# A nanobody against a peptidylprolyl isomerase

The starting design is a nanobody of 121 residues, modelled against a peptidylprolyl isomerase. Every structure and outcome here is computed, and none has been confirmed by experiment.

Target sequence: MATELKKEIIKEGNKTDKPQNGDTVTMEYTGWLFEEGEEKNRGKQFDSSVGRGDFETKIGVGRVIQGWDQGVPTMTLGERAVLTIPGKMAYGDRGFPGLIPPNATLIFEVELKGINNKRA

Starting nanobody sequence: QVQLVESGGGLVQAGGSLRLSCAASGFTIGYHAAYWYRQAPGKEREWVAAIMGIRGSTRYADSVKGRFTISRDNAKNTVYLQMNSLKPEDTAVYYCNVRANENGKTTVDYWGQGTQVTVSA

Residues are numbered sequentially along each chain, without an antibody numbering scheme. The binder's CDR1 lies against the target's F55, G62 to V64 and Y91. CDR2 sets I54 among the target's aromatic Y29, F55 and W68, and M52 against its Y91, F96 and I100. CDR3 reaches the target's Q66, D93 and R94, while the framework touches its R94 and P97.

Each trial is compared with the parent, the best design so far.

## CDR1 and CDR3 at the target's Y91, Q66 and R94

Q: The binder's A33, in CDR1, rests against the target's Y91. What does A33P do in trial 1?

A: It is predicted to be tolerated, and the starting design remains the parent. Proline rests on the same ring, so the restriction it places on the backbone apparently brings little gain or cost here.

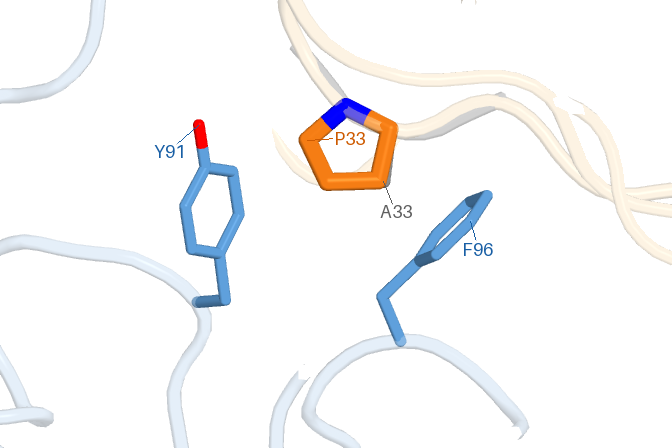
A33P near the target's Y91 and F96, with the old side chain in gray, the new one in orange and target residues in blue. Here and below, any dashes link polar atoms that lie close in one sampled model; the description keeps to bonds found in a majority of the models.

Q: In CDR3, the binder's R99 forms a salt bridge with the target's D93 but also presses against its positively charged R94. How does R99L fare in trial 2?

A: The mutant is predicted to bind more tightly and becomes the parent. Leucine gives up the salt bridge and packs on the target's Y91. Relief from charge repulsion, together with the new hydrophobic contact, probably outweighs the lost ion pair.

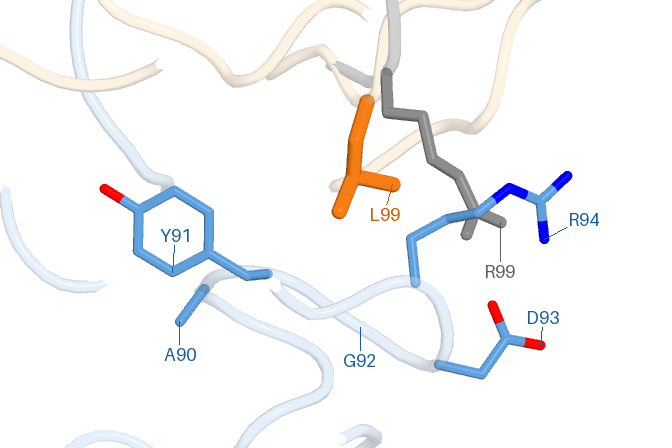
R99L beside the target's Y91, D93 and R94.

Q: The binder's K105, also in CDR3, hydrogen-bonds through its backbone to the target's Q66. What follows from K105Y in trial 3?

A: The prediction barely moves, so lysine stays. Tyrosine keeps the backbone bond, which may be why the side chain matters little. Contacts gained elsewhere, including a bond from the binder's G104 backbone to the target's Q70, bring no clear benefit.

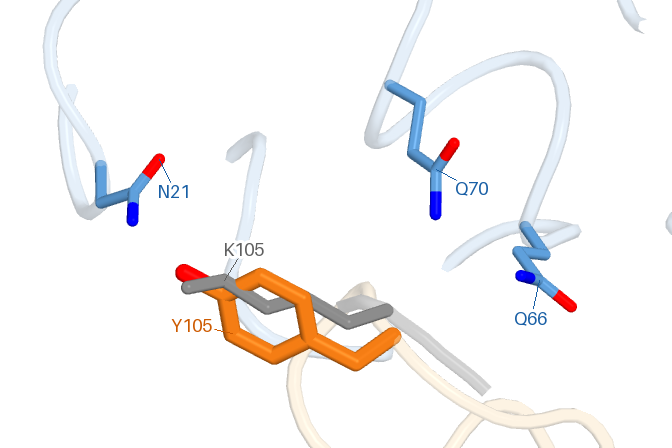
K105Y with the target's N21, Q66 and Q70.

Q: In the parent, the binder's N101 touches the target's G62 and Q66 and hydrogen-bonds to its D69 and the backbone of V64. Trial 4 lengthens this side chain with N101Q. Does that matter?

A: Yes, it is predicted to be damaging and is dropped. Glutamine retains only the packing on the target's Q66, and the binder's K105 and T107 lose their bonds to that residue. The extra methylene probably carries the amide past its partners and unsettles the loop.

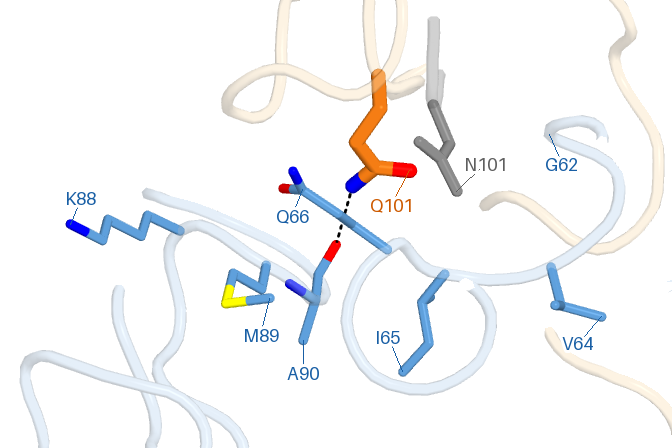
N101Q near the target's G62, V64 and Q66.

Q: The binder's Y35 lies on the target's R94 and hydrogen-bonds to its G95 backbone. What happens with the larger ring of Y35W in trial 5?

A: Predicted binding is about the same, and the parent is unchanged. Tryptophan only grazes the target's R94, G95 and P97, which suggests that tyrosine's contacts are dispensable in this parent.

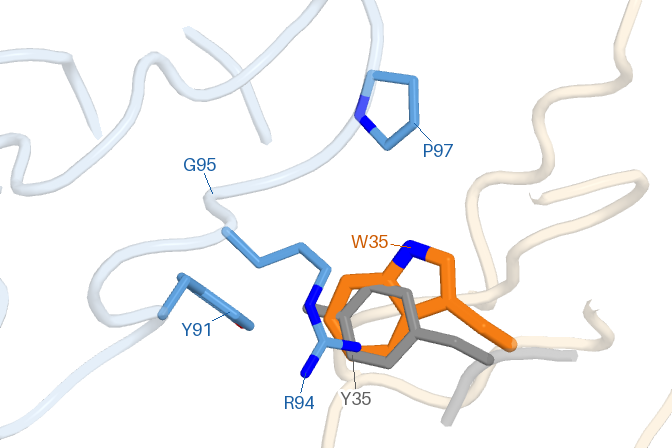
Y35W beside the target's R94, G95 and P97.

Q: Trial 6 replaces the same tyrosine, next to the target's R94 and G95, with a charged residue. What is the effect of Y35K?

A: This too is predicted to be tolerated, without being adopted. Lysine keeps a bond to the target's G95 backbone but brings a positive charge near R94, and the binder's R59 loses its bond to the target's P97 backbone. Position 35 seems permissive, perhaps because a flexible side chain can limit the repulsion.

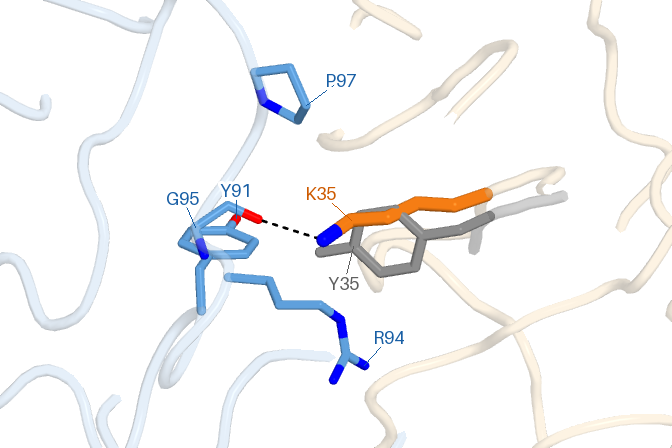
Y35K beside the target's R94, G95 and P97.

## The CDR loops around the target's F55, R63 and F96

Q: Trial 7 combines Y31F, L99Y and T107R. The binder's Y31 packs on the target's F55 and pairs backbones with R63; its L99 touches the target's Y91; its T107 hydrogen-bonds to the target's Q66 and K88 backbone. How does the set fare?

A: It is predicted to bind more weakly and is set aside. F31 keeps tyrosine's contacts and Y99 adds the target's G92, but R107 merely brushes G92. The bonds of the binder's T107 vanish, as do those of its N101. Disruption of CDR3 is a plausible cause, though no single mutation can be blamed.

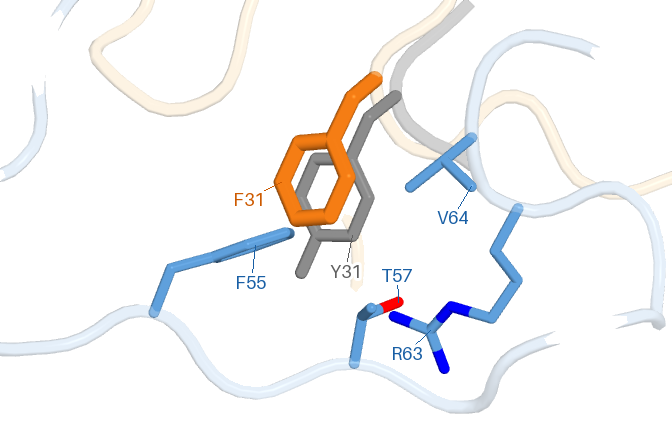
Y31F near the target's F55, T57, R63 and V64.

Q: What if trial 8 removes the ring that the binder's Y31 lays on the target's F55, through Y31A alone?

A: Weaker binding is predicted, so tyrosine remains. Alanine preserves the backbone bond to the target's R63 but no longer reaches F55, and the binder's R59 again loses its bond to the target's P97. A lone methyl group may offer this patch too little.

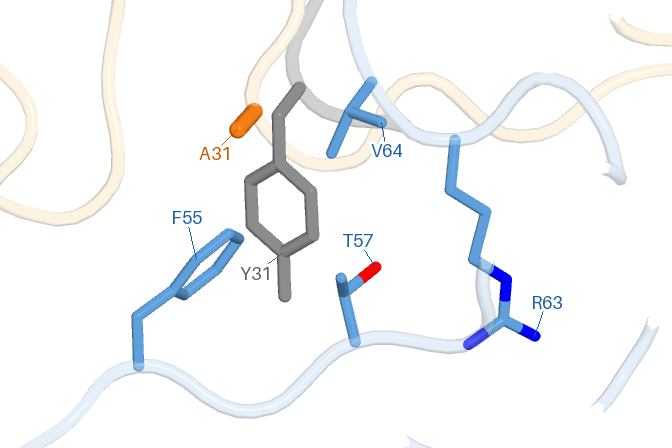
Y31A near the target's F55, T57, R63 and V64.

Q: The binder's S57, in CDR2, sits at the fringe of the target's F96. What comes of S57V in trial 9?

A: The mutation is predicted to be neutral and is not kept. Valine only skims the target's F96 and L99, probably too lightly for its hydrophobicity to count. The bond from the binder's R59 to the target's P97 disappears without evident cost.

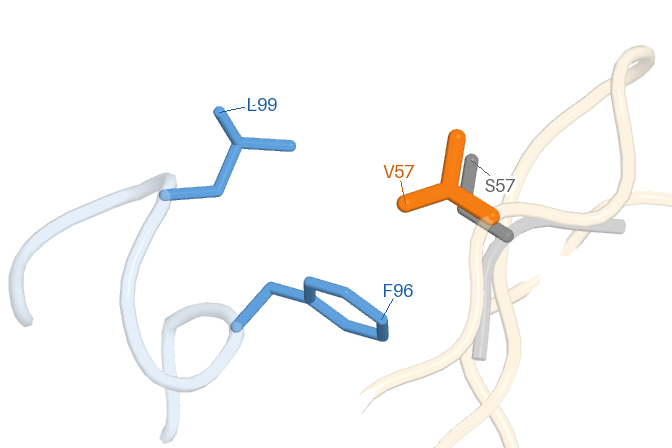
S57V with the target's F96 and L99.

Q: The binder's A50, at the start of CDR2, packs against the target's F96. Trial 10 removes its methyl group with A50G. What is the result?

A: A50G is predicted to be advantageous and joins the parent. Glycine hardly contacts the target's F96, but the binder's Y35 now packs on that ring, and its I54 backbone bonds to the target's D47. The extra room may let the surfaces settle together, even though the binder's R59 gives up its bond to the target's P97.

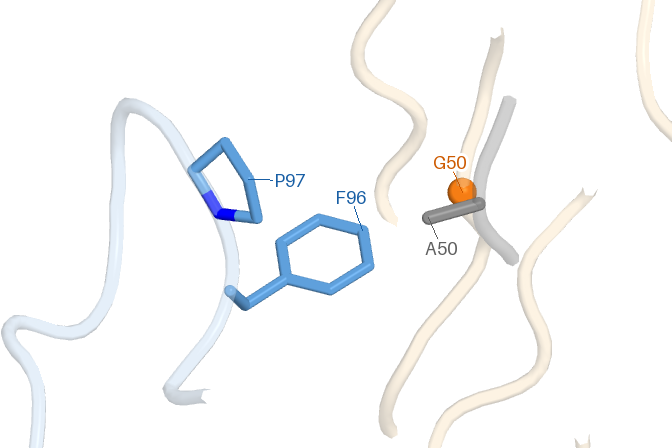
A50G beside the target's F96 and P97.

Q: The binder's A33 still rests on the target's Y91. What does A33P do in trial 11, now that the parent carries R99L and A50G?

A: Here it is predicted to be damaging, and alanine stays. Proline touches the target's Y91 as before, so the contacts do not explain the difference from trial 1.

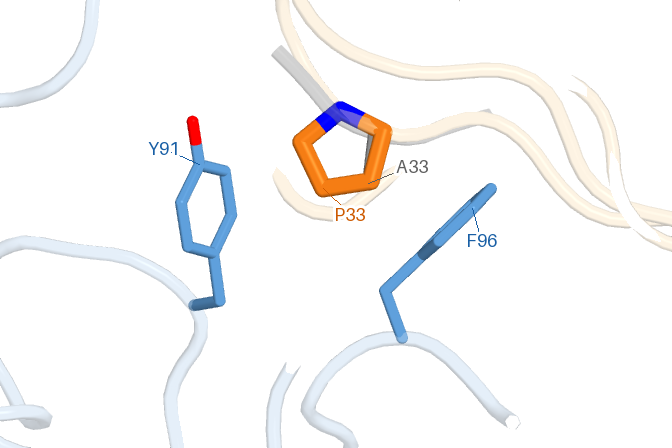
A33P near the target's Y91 and F96.

Q: Trial 12 returns to the binder's Y31, which meets the target's F55 and R63. How does the aliphatic side chain of Y31L compare?

A: The mutant is predicted to bind more weakly and is discarded. Leucine keeps the F55 packing and the backbone bond to R63, so these alone are not enough. Farther away, the binder's T107 trades its bonds to the target's Q66 for the A90 backbone, a shift that may contribute.

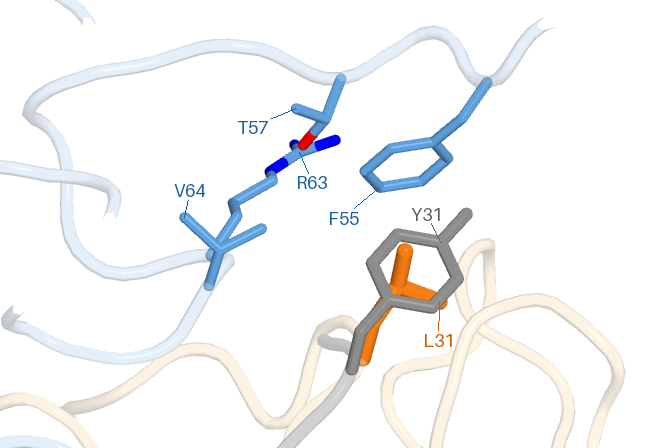
Y31L near the target's F55, T57, R63 and V64.

Q: Trial 13 makes I29L, Y31N and H32S together in CDR1. The binder's I29 has no lasting target contact, its Y31 meets the target's F55 and R63, and its H32 bonds to the target's G62 backbone while touching R63 and V64. What is the outcome?

A: Tighter binding is predicted, and all three mutations are carried forward. L29 stays clear of the target, S32 barely reaches it, and N31 keeps tyrosine's contacts while adding a hydrogen bond to the target's T57. In CDR2, the binder's G53 backbone now bonds to the target's Y91 and its I54 reaches the target's I65, though contacts with the target's D47 are lost. Smaller CDR1 side chains may let CDR2 seat differently, but the credit belongs to the set.

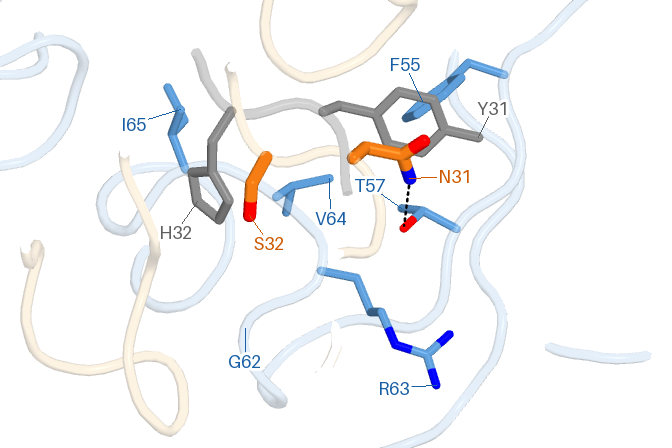
Y31N and H32S near the target's F55, T57, G62, R63 and V64.

## The target's R94, R52 and aromatic pocket

Q: The binder's N97, at the base of CDR3, hydrogen-bonds to the target's R94. What does N97P do in trial 14?

A: It is predicted to be damaging and goes no further. Proline packs on R94 but its side chain cannot hydrogen-bond, and the binder's T107 loses its backbone bond to the target's Q66. The missing polar partner and a constrained backbone could both be responsible.

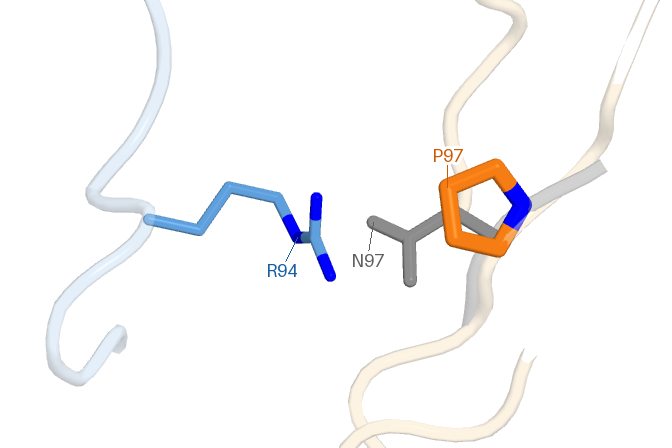
N97P beside the target's R94.

Q: In the parent, the binder's M52 nestles among the target's F46, F96 and L99. How does M52Q, similar in length but polar, fare in trial 15?

A: It is predicted to bind much more weakly, so methionine stays. Glutamine bonds to the target's D47 and touches its Y91 and F96, but leaves F46 and L99. The binder's G53 and I54 also lose their contacts with the target's Y91 and I65, respectively. A hydrogen bond probably cannot repay placing an amide in such hydrophobic surroundings.

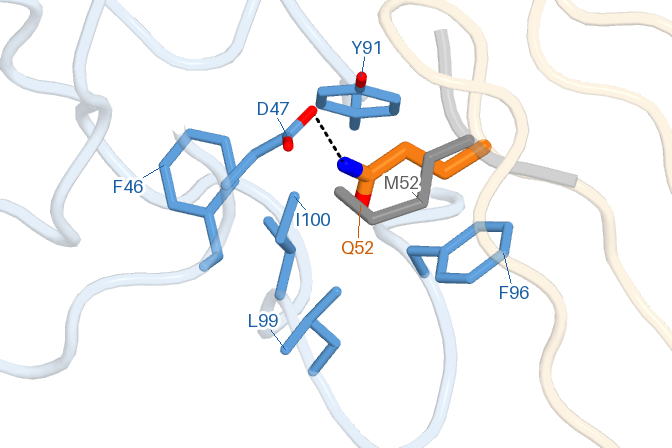
M52Q among the target's F46, D47, Y91, F96 and L99.

Q: The binder's R55 packs on the target's S49 and R52, despite the like charge of R52, and bonds to the target's G53 backbone. What happens when trial 16 keeps the charge with R55K?

A: The mutation is predicted to be severely damaging and is dropped. Lysine keeps the packing and the bond, and even adds the target's Y29 and R52 backbone. Elsewhere, the binder's N31 and I54 lose the target's T57 and I65, respectively. Arginine's flat guanidinium may suit this surface better, but the contacts do not explain so large a decline.

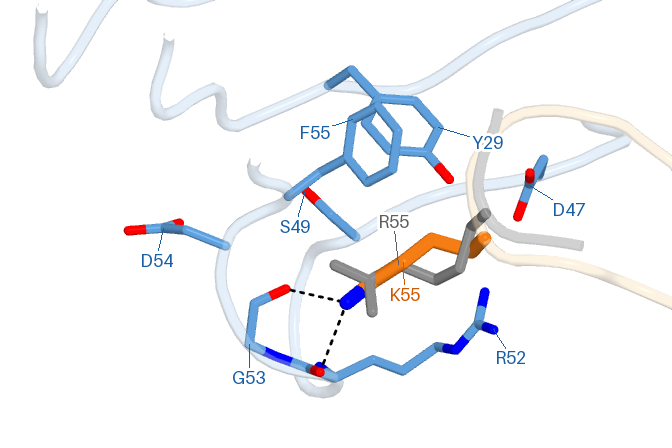
R55K near the target's Y29, S49, R52 and G53.

Q: The binder's A33 continues to touch the target's Y91. What does A33P do in trial 17, with CDR1 now carrying I29L, Y31N and H32S?

A: This time it is predicted to be advantageous, and it is kept. Proline again packs on the target's Y91, while the binder's N31 leaves the target's F55 and T57 for a side-chain bond to the R63 backbone. Proline may steady the remodelled loop. Its differing outcomes suggest that a mutation's value depends on the surrounding sequence.

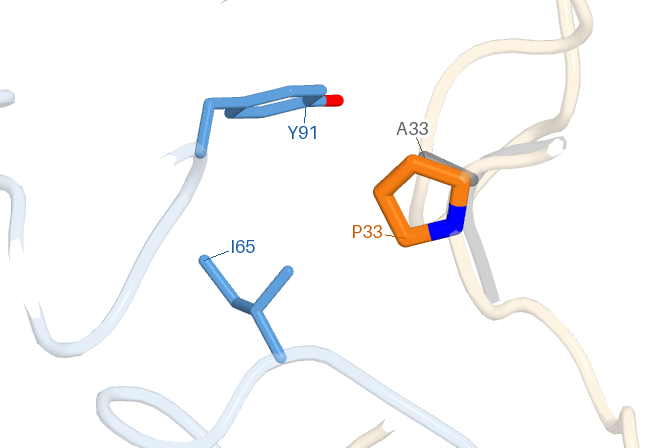
A33P with the target's I65 and Y91.

## The whole interface

The best design carries I29L, Y31N, H32S, A33P, A50G and R99L. It is predicted to bind far more tightly than the starting design, and its interface is modelled with confidence.

Final nanobody sequence: QVQLVESGGGLVQAGGSLRLSCAASGFTLGNSPAYWYRQAPGKEREWVAGIMGIRGSTRYADSVKGRFTISRDNAKNTVYLQMNSLKPEDTAVYYCNVLANENGKTTVDYWGQGTQVTVSA

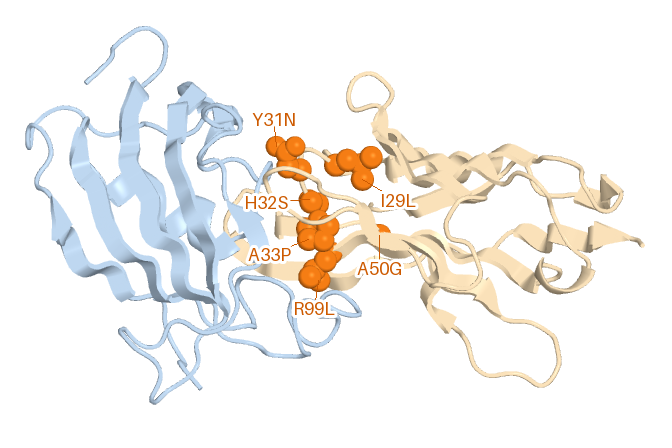
The final complex, with the target in pale blue, the binder in pale orange and side chains that differ from the start as orange spheres.

The predictions favor a hydrophobic CDR2 core, with methionine at binder position 52 against the target's F46, F96 and L99. The binder's I54, never varied, sits among the target's Y29, F55, I65, W68 and F108. Beside this core, they favor arginine at binder position 55 and glycine at 50.

In CDR3, they favor leucine at 99 against the target's Y91, and short polar side chains nearby: the binder's N97 at the target's R94, its N101 at the target's V64 and D69, and probably its T107 at the target's Q66. In CDR1, they favor L29, N31 and S32 as a set, with proline at 33 only in that company. Binder positions 35, 57 and 105 appear forgiving.

The predictions weigh most heavily against glutamine at binder position 52 and lysine at 55. They also disfavor arginine at 99, proline at 97, glutamine at 101, and alanine or leucine in place of tyrosine at 31.